Q: The target is a bacterial HicB family antitoxin from a type II toxin-antitoxin system.

Target sequence: MNQYVVLFEINEQGHFGAWVPDLPGCISFGDTIEEAKRNIKEAIELHIEGLKAENLPVPGPTTHSGVLSVAV

Starting nanobody, numbered sequentially: QVQLQESGGGLVQPGGSLRLSCSASGSTSNIILMGWYRQALGKQRELVANINLYGATYYIDSVKGRFTISRDNAKNMVYLQMNSLKPEDTAVYFCNAGVDLGGYGYPTEEYWGQGTQVTVSS

Co-folded model of the target and the binder:
């Protein structure tokens, strides 16, 4: 079981974009964060299947993430 | 550079169908996301649908079940099949391509077509 870091961004219209830095081009969207999480999980599965179908290596997860508080 | 050209717009009655096409040319190997946006008169441009490199799709709620985005990677084409069209679907539809030049996994550049008019009226 691989664990990939997923990043989320909300646009001006309130849609959540999601992407996976370790799987370039693995992108999905949702109207809520929960929908975007479900959709990116499905997109990861499609992405891995696509790599295998092309006989390409599946990148392992190498990205780490953290949240820091700074005074501004 | 990526050039996008839309086709397939037109005038149609409510309940009708149209199929939009978008041809991508130029430096297409770094395209990771393609999609359709629309802009009705006096409104902001809004996302309609997109499709990623391996076929994952997203649709806004107002078009779910009526519109289908698809792609043909061999031809560098993306399509929007629009069924059960309504007057509120009237807009200029733009093809969009997201390109990842830096390898970040997210589009760092965007390219737009000139747009194609879709008019739904009786």
């Amino acid at each position: 079981m691989n664990q990939y870091v997923v990043l989320f961004e909300i646009n001006e219209q309130g849609h959540f974009g999601a992407w996976v830095p370790d799987l370039p081009g693995c992108i999905s969207f949702g109207d809520t964060i929960e929908e975007a999480k479900r959709n990116i999980k499905e997109a990861i599965e499609l992405h891995i299947e696509g790599l295998k179908a092309e006989n390409l290596p599946v990148p392992g997860p190498t990205t780490h993430s953290g949240v820091l508080s700074v005074a501004v | 550079q990526v050039q996008l050209q839309e086709s397939g717009g037109g005038l149609v009655q409510p309940g009708g169908s149209l199929r939009l096409s978008c041809s991508a040319s130029g430096s297409t190997s770094n395209i990771i996301l393609m999609g359709w946006y629309r802009q009705a008169l006096g409104k902001q441009r809004e996302l309609v649908a997109n499709i990623n490199l391996y076929g994952a799709t997203y649709y806004i709620d107002s078009v779910k079940g009526r519109f289908t985005i698809s792609r043909d990677n061999a031809k560098n084409m993306v399509y929007l099949q629009m069924n059960s069209l309504k007057p509120e679907d009237t807009a200029v539809y733009f093809c969009n391509a997201g390109v990842d030049l830096g390898g970040y996994g997210y589009p760092t550049e965007e390219y737009w077509g000139q747009g194609t008019q879709v008019t739904v009226s009786s």

A: All structures and binding outcomes here are computer predictions, not measurements.

Q: If we make Y54F+A56N, do we lose affinity?

A: Yes, predicted affinity falls. In the binder's CDR2, Tyr54 lies against the target's helical His47, Gly50, Leu51 and Glu54, hydrogen bonding to the last. Phenylalanine lacks the hydroxyl and loses Glu54. Asn56 keeps alanine's contact with target Ala43 and adds a hydrogen bond to Ser28. Either replacement could be responsible, and the starting design remains the reference.

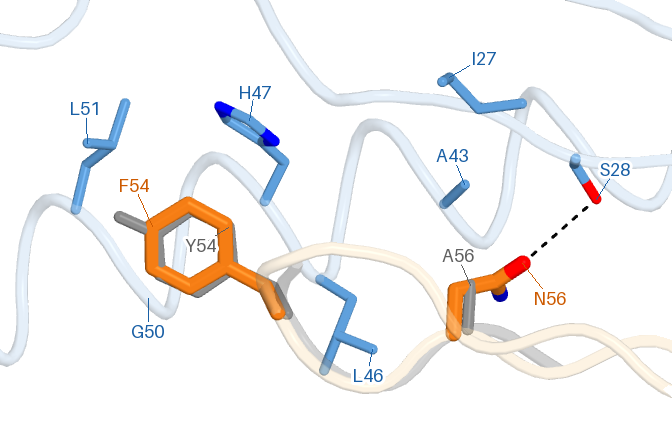
Y54F+A56N near target Ser28, Ala43 and His47, with old side chains gray, new ones orange and target residues blue. Each close-up shows one of several predicted models, with close polar atoms joined by dashes; some don't hold up in repeat predictions, and the text doesn't count them.

Q: Does N52Q+A56S make this a better binder?

A: No, it is predicted to be a far worse one. In the reference, CDR2's Asn52 hydrogen bonds to the backbone of target Ile27, and Ala56 touches target Ala43. The mutant has no reliable pose, so crowding by these larger side chains is only a guess.

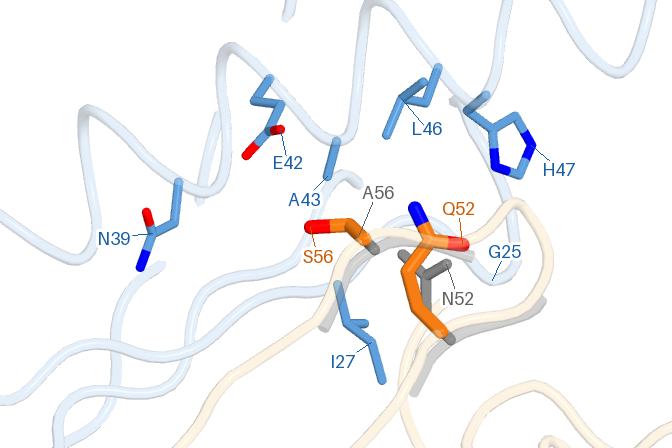
N52Q+A56S with target Gly25, Ile27 and Ala43.

Q: Tell me plainly whether Y58F+Y104I helps or harms binding.

A: It helps, in the prediction, and becomes the reference. In CDR2, Phe58 gives up tyrosine's hydrogen bonds to target His15 and Asp31, but rests against both, as well as Phe29 and Gly30. In CDR3, residue 104 only grazes target Trp19 and Pro21 before and after, while binder Tyr106 gains contact with target Ile27. Nonpolar packing may suit this surface, but neither replacement can take the credit alone.

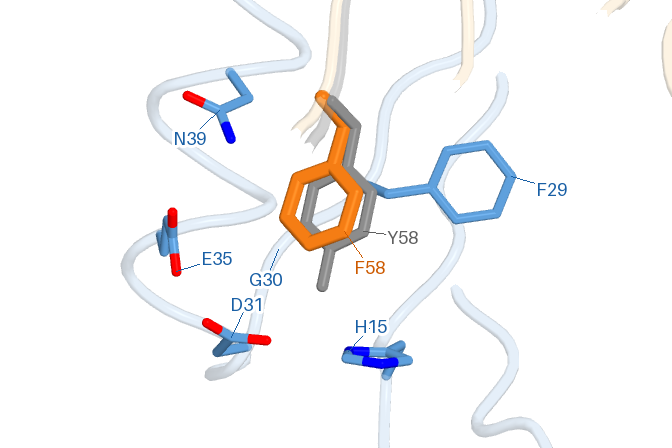
Y58F with target His15, Phe29, Gly30 and Asp31.

Q: Does N52A strengthen binding to the target?

A: Yes, it strengthens predicted binding and is carried forward. Asparagine's hydrogen bond to the target's Ile27 backbone gives way to alanine packing against that residue, and binder Leu53 now meets target Gly25. A small nonpolar group probably lets CDR2 settle against this hydrophobic strand residue, which seems to outweigh the lost bond.

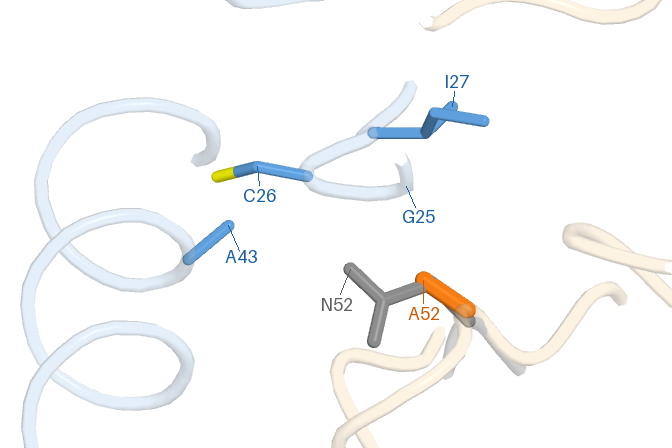
N52A with target Gly25, Cys26 and Ile27.

Q: If we make Y106F, do we lose affinity?

A: No, predicted affinity is kept, and the reference keeps Tyr106. Either ring at this CDR3 position lies against target Trp19 and Ile27, suggesting that the hydroxyl contributes little.

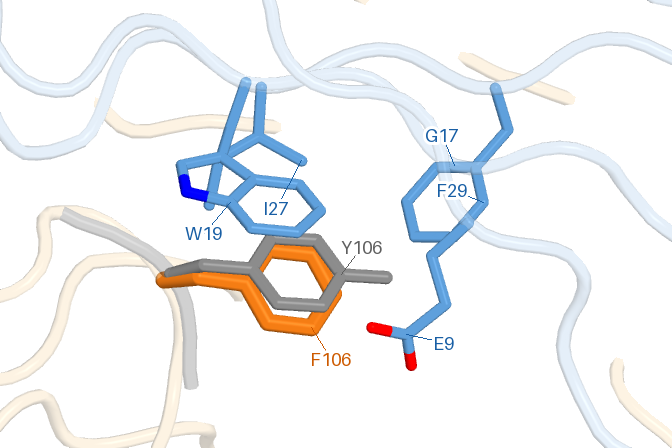
Y106F with target Trp19, Ile27 and Phe29.

Q: Does A56F+G105V make this a better binder?

A: No, a much worse one by prediction, with no dependable pose. In the reference, binder Ala56 sits against target Ala43, and CDR3's Gly105 forms a backbone-to-backbone hydrogen bond with target Gly25. Phenylalanine might crowd the helix, or valine might restrict a backbone that needs glycine's freedom; this mutant cannot separate the two.

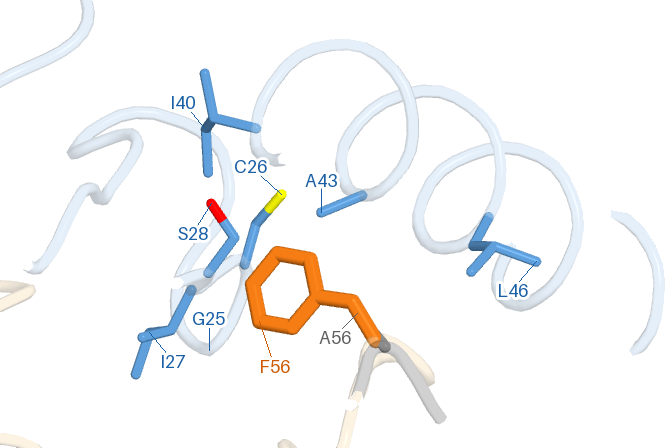
A56F, laid onto the reference's pose, with target Ile27, Ala43 and Leu46.

Q: Tell me plainly whether F58Y+I104Y helps or harms.

A: It harms predicted binding. Binder Tyr58 regains its hydrogen bonds to target His15 and Asp31, while Tyr104, like isoleucine, just brushes target Trp19 and Pro21. This reversal supports keeping Phe58 and Ile104 together, now alongside Ala52. Extra hydrogen bonds need not pay off, since polar groups must shed water to form them.

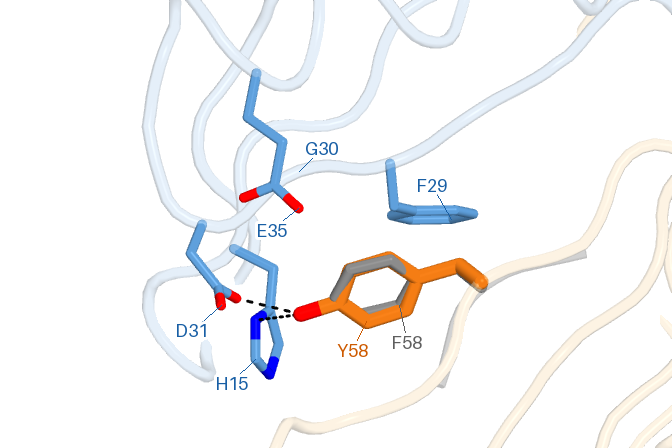
F58Y with target His15, Phe29, Gly30 and Asp31.

Q: Does Y106L strengthen binding?

A: No, modelled binding gets weaker. Binder Leu106 keeps target Trp19 but no longer reaches Ile27. Binder Leu33 also loses target Ile27, and binder Leu53 loses target Gly25. Since phenylalanine is tolerated here, a broad aromatic ring seems necessary to span both residues and keep the other loops seated.

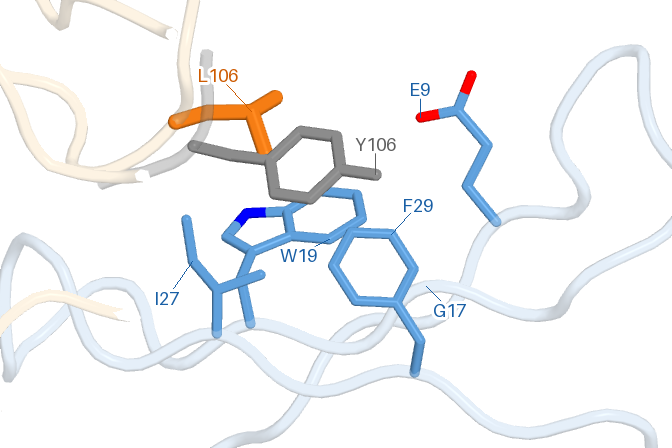
Y106L with target Trp19, Ile27 and Phe29.

Q: If we make I32V, do we lose affinity?

A: No, we gain it in the prediction, and this mutant becomes the reference. In CDR1, valine keeps isoleucine's contacts with target Gly25 and Ile27, while binder Ile104 gains a backbone hydrogen bond to target Trp19. The local contacts don't explain the gain, though the shorter side chain may let CDR3 fit more closely.

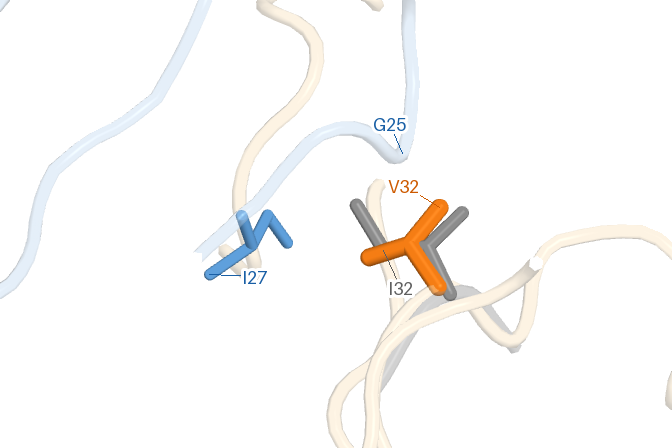
I32V with target Gly25 and Ile27.

Q: Does F58Y+G105E make this a better binder?

A: No, it is computed to be far worse. Binder Tyr58 again hydrogen bonds to target His15 and Asp31, but Glu105 loses glycine's backbone bond to target Gly25 and only skims Trp19. Binder Tyr106 picks up target Phe29, while binder Val32 and Leu53 lose target Ile27 and Gly25, respectively. Losing glycine plausibly shifts the loops, though Tyr58 may share the blame.

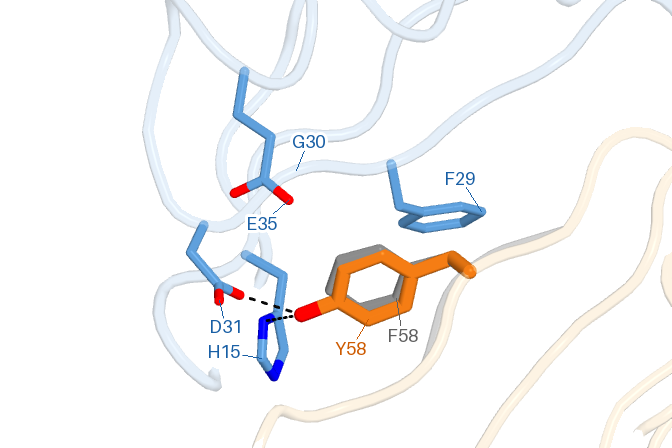
F58Y with target His15, Phe29 and Asp31.

Q: Tell me plainly whether L33T+A52G helps or harms.

A: It harms predicted binding greatly. CDR1's Leu33 spans target Ile27 and Phe29, whereas threonine reaches only Ile27. Binder Gly52, lacking alanine's methyl group, makes no lasting contact. Binder Phe58 also loses target His15, and Ile104 loses its bond to target Trp19. Both replacements remove nonpolar surface facing the same strand, probably loosening the fit.

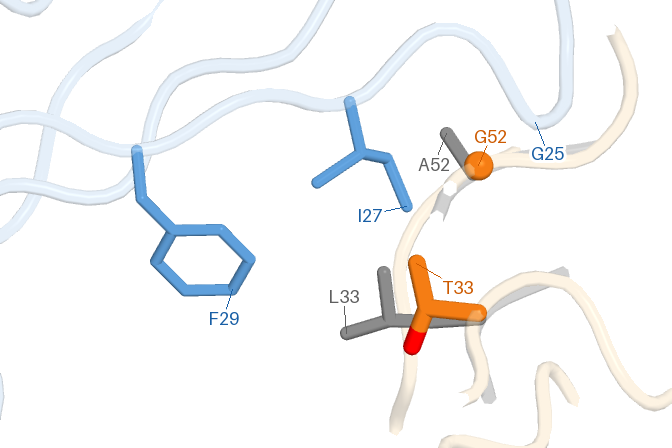
L33T+A52G with target Gly25, Ile27 and Phe29.

Q: Does L33T alone strengthen binding?

A: No, predicted binding gets far weaker. Even with Ala52 retained, the contact with target Phe29 and binder Ile104's bond to target Trp19 disappear. Threonine appears too short and polar for this hydrophobic patch. This replacement suffices for a large loss, leaving the cost of A52G unknown.

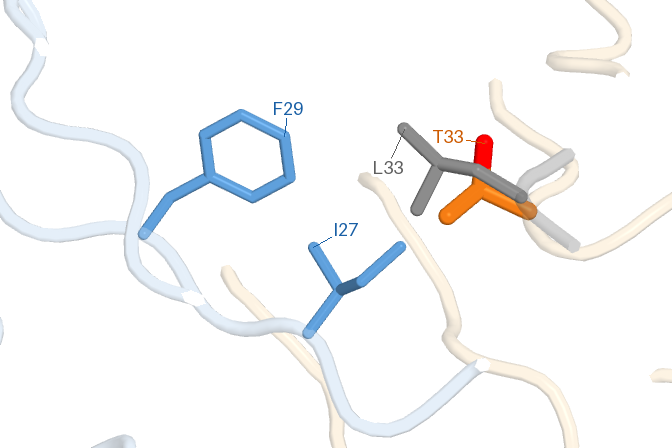
L33T with target Ile27 and Phe29.

Q: If we make L53R, do we lose affinity?

A: No, predicted affinity is about the same, so the reference stays. This CDR2 residue trades packing on target Gly25 for a salt bridge with target Glu54, and binder Phe58 gains contact with target Asp31. The charge pair brings no net benefit, perhaps because water competes for it.

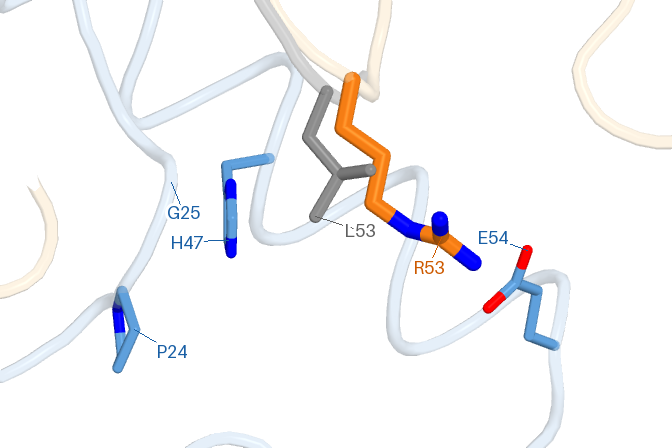
L53R with target Gly25, His47 and Glu54.

Q: Does L53N make this a better binder?

A: No, it is predicted to be no different, and Leu53 stays. Asparagine has only glancing contact with target Gly25, while the binder's framework Leu47 gains contact with target His15. With nonpolar, charged and polar side chains faring alike, position 53 seems permissive.

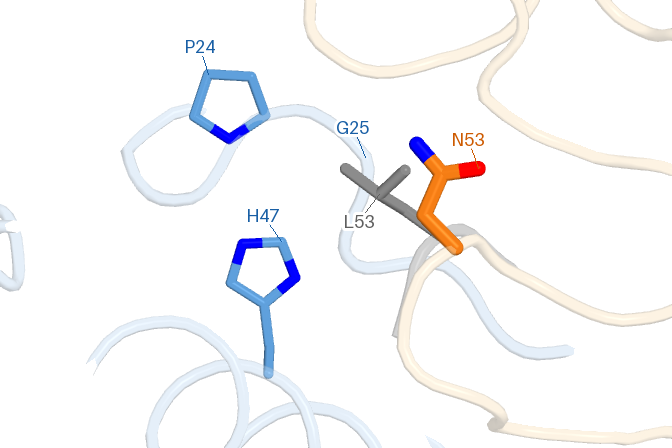
L53N with target Pro24, Gly25 and His47.

Q: Tell me plainly whether Y54K helps or harms.

A: It harms predicted binding and is not kept. Lysine forms a salt bridge with target Glu54 and still touches His47, but loses tyrosine's packing on Gly50 and Leu51. Binder Phe58 gains contact with target Asp31. A flat ring covering the helix appears more useful than a flexible chain offering a charge pair.

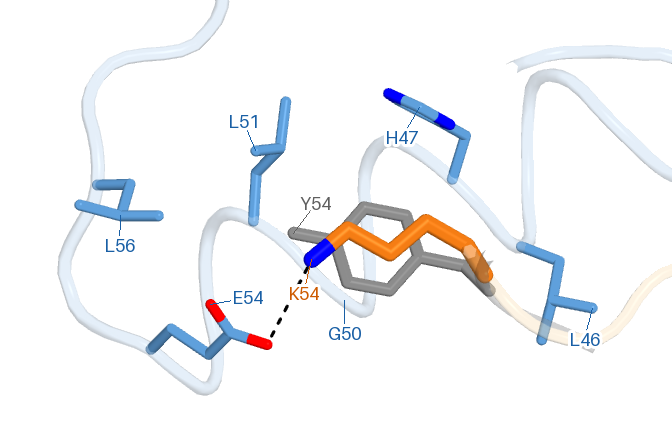
Y54K with target His47, Gly50, Leu51 and Glu54.

Q: Does N50I+A56L strengthen binding?

A: No, binding is predicted to be much weaker. In CDR2, Ile50 touches target Phe29 just as asparagine does. Binder Leu56 extends beyond target Ala43 to Ser28, Asn39, Glu42 and Leu46. The added contacts don't explain the loss; leucine may crowd the site or cover polar groups, but Ile50 could also be responsible.

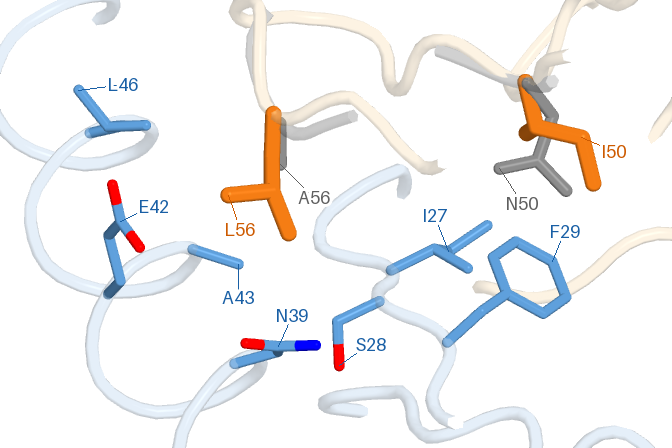
N50I+A56L with target Ser28, Phe29, Glu42 and Ala43.

Q: Which design is best overall?

A: The reference carrying I32V+N52A+Y58F+Y104I. It is predicted to bind far better than the start, with moderate confidence in the modelled interface.

Final sequence: QVQLQESGGGLVQPGGSLRLSCSASGSTSNIVLMGWYRQALGKQRELVANIALYGATFYIDSVKGRFTISRDNAKNMVYLQMNSLKPEDTAVYFCNAGVDLGGIGYPTEEYWGQGTQVTVSS

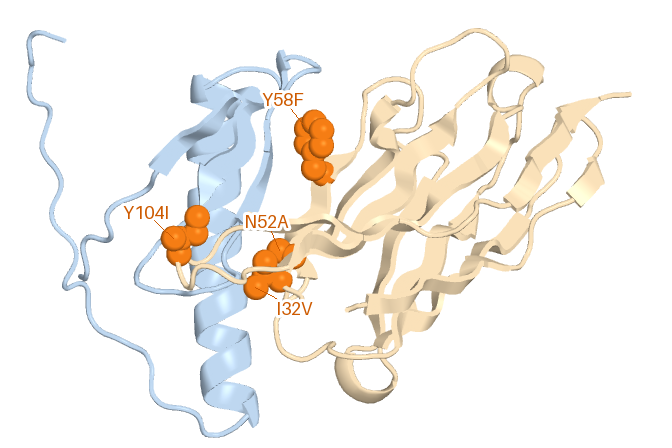
The final complex, with the target pale blue, the binder pale orange and side chains that differ from the start as orange spheres.

Q: What does this target want from a binder?

A: The predictions favor close nonpolar packing around target Trp19, Ile27 and Phe29. On the binder, that means valine at 32, leucine at 33, alanine at 52 and an aromatic ring at 106. They favor Tyr54 across the target's helix, and Phe58 paired with Ile104, whose separate contributions are unresolved. Position 53 tolerates varied chemistry.

They also support keeping Ala56 and Gly105 small, with the latter's backbone bonded to target Gly25, although every mutant enlarging either one carries another replacement too. The predictions discourage a short polar side chain at 33, giving up the rings at 54 or 106, and trading good packing for a hydrogen bond or salt bridge on the assumption that it must help.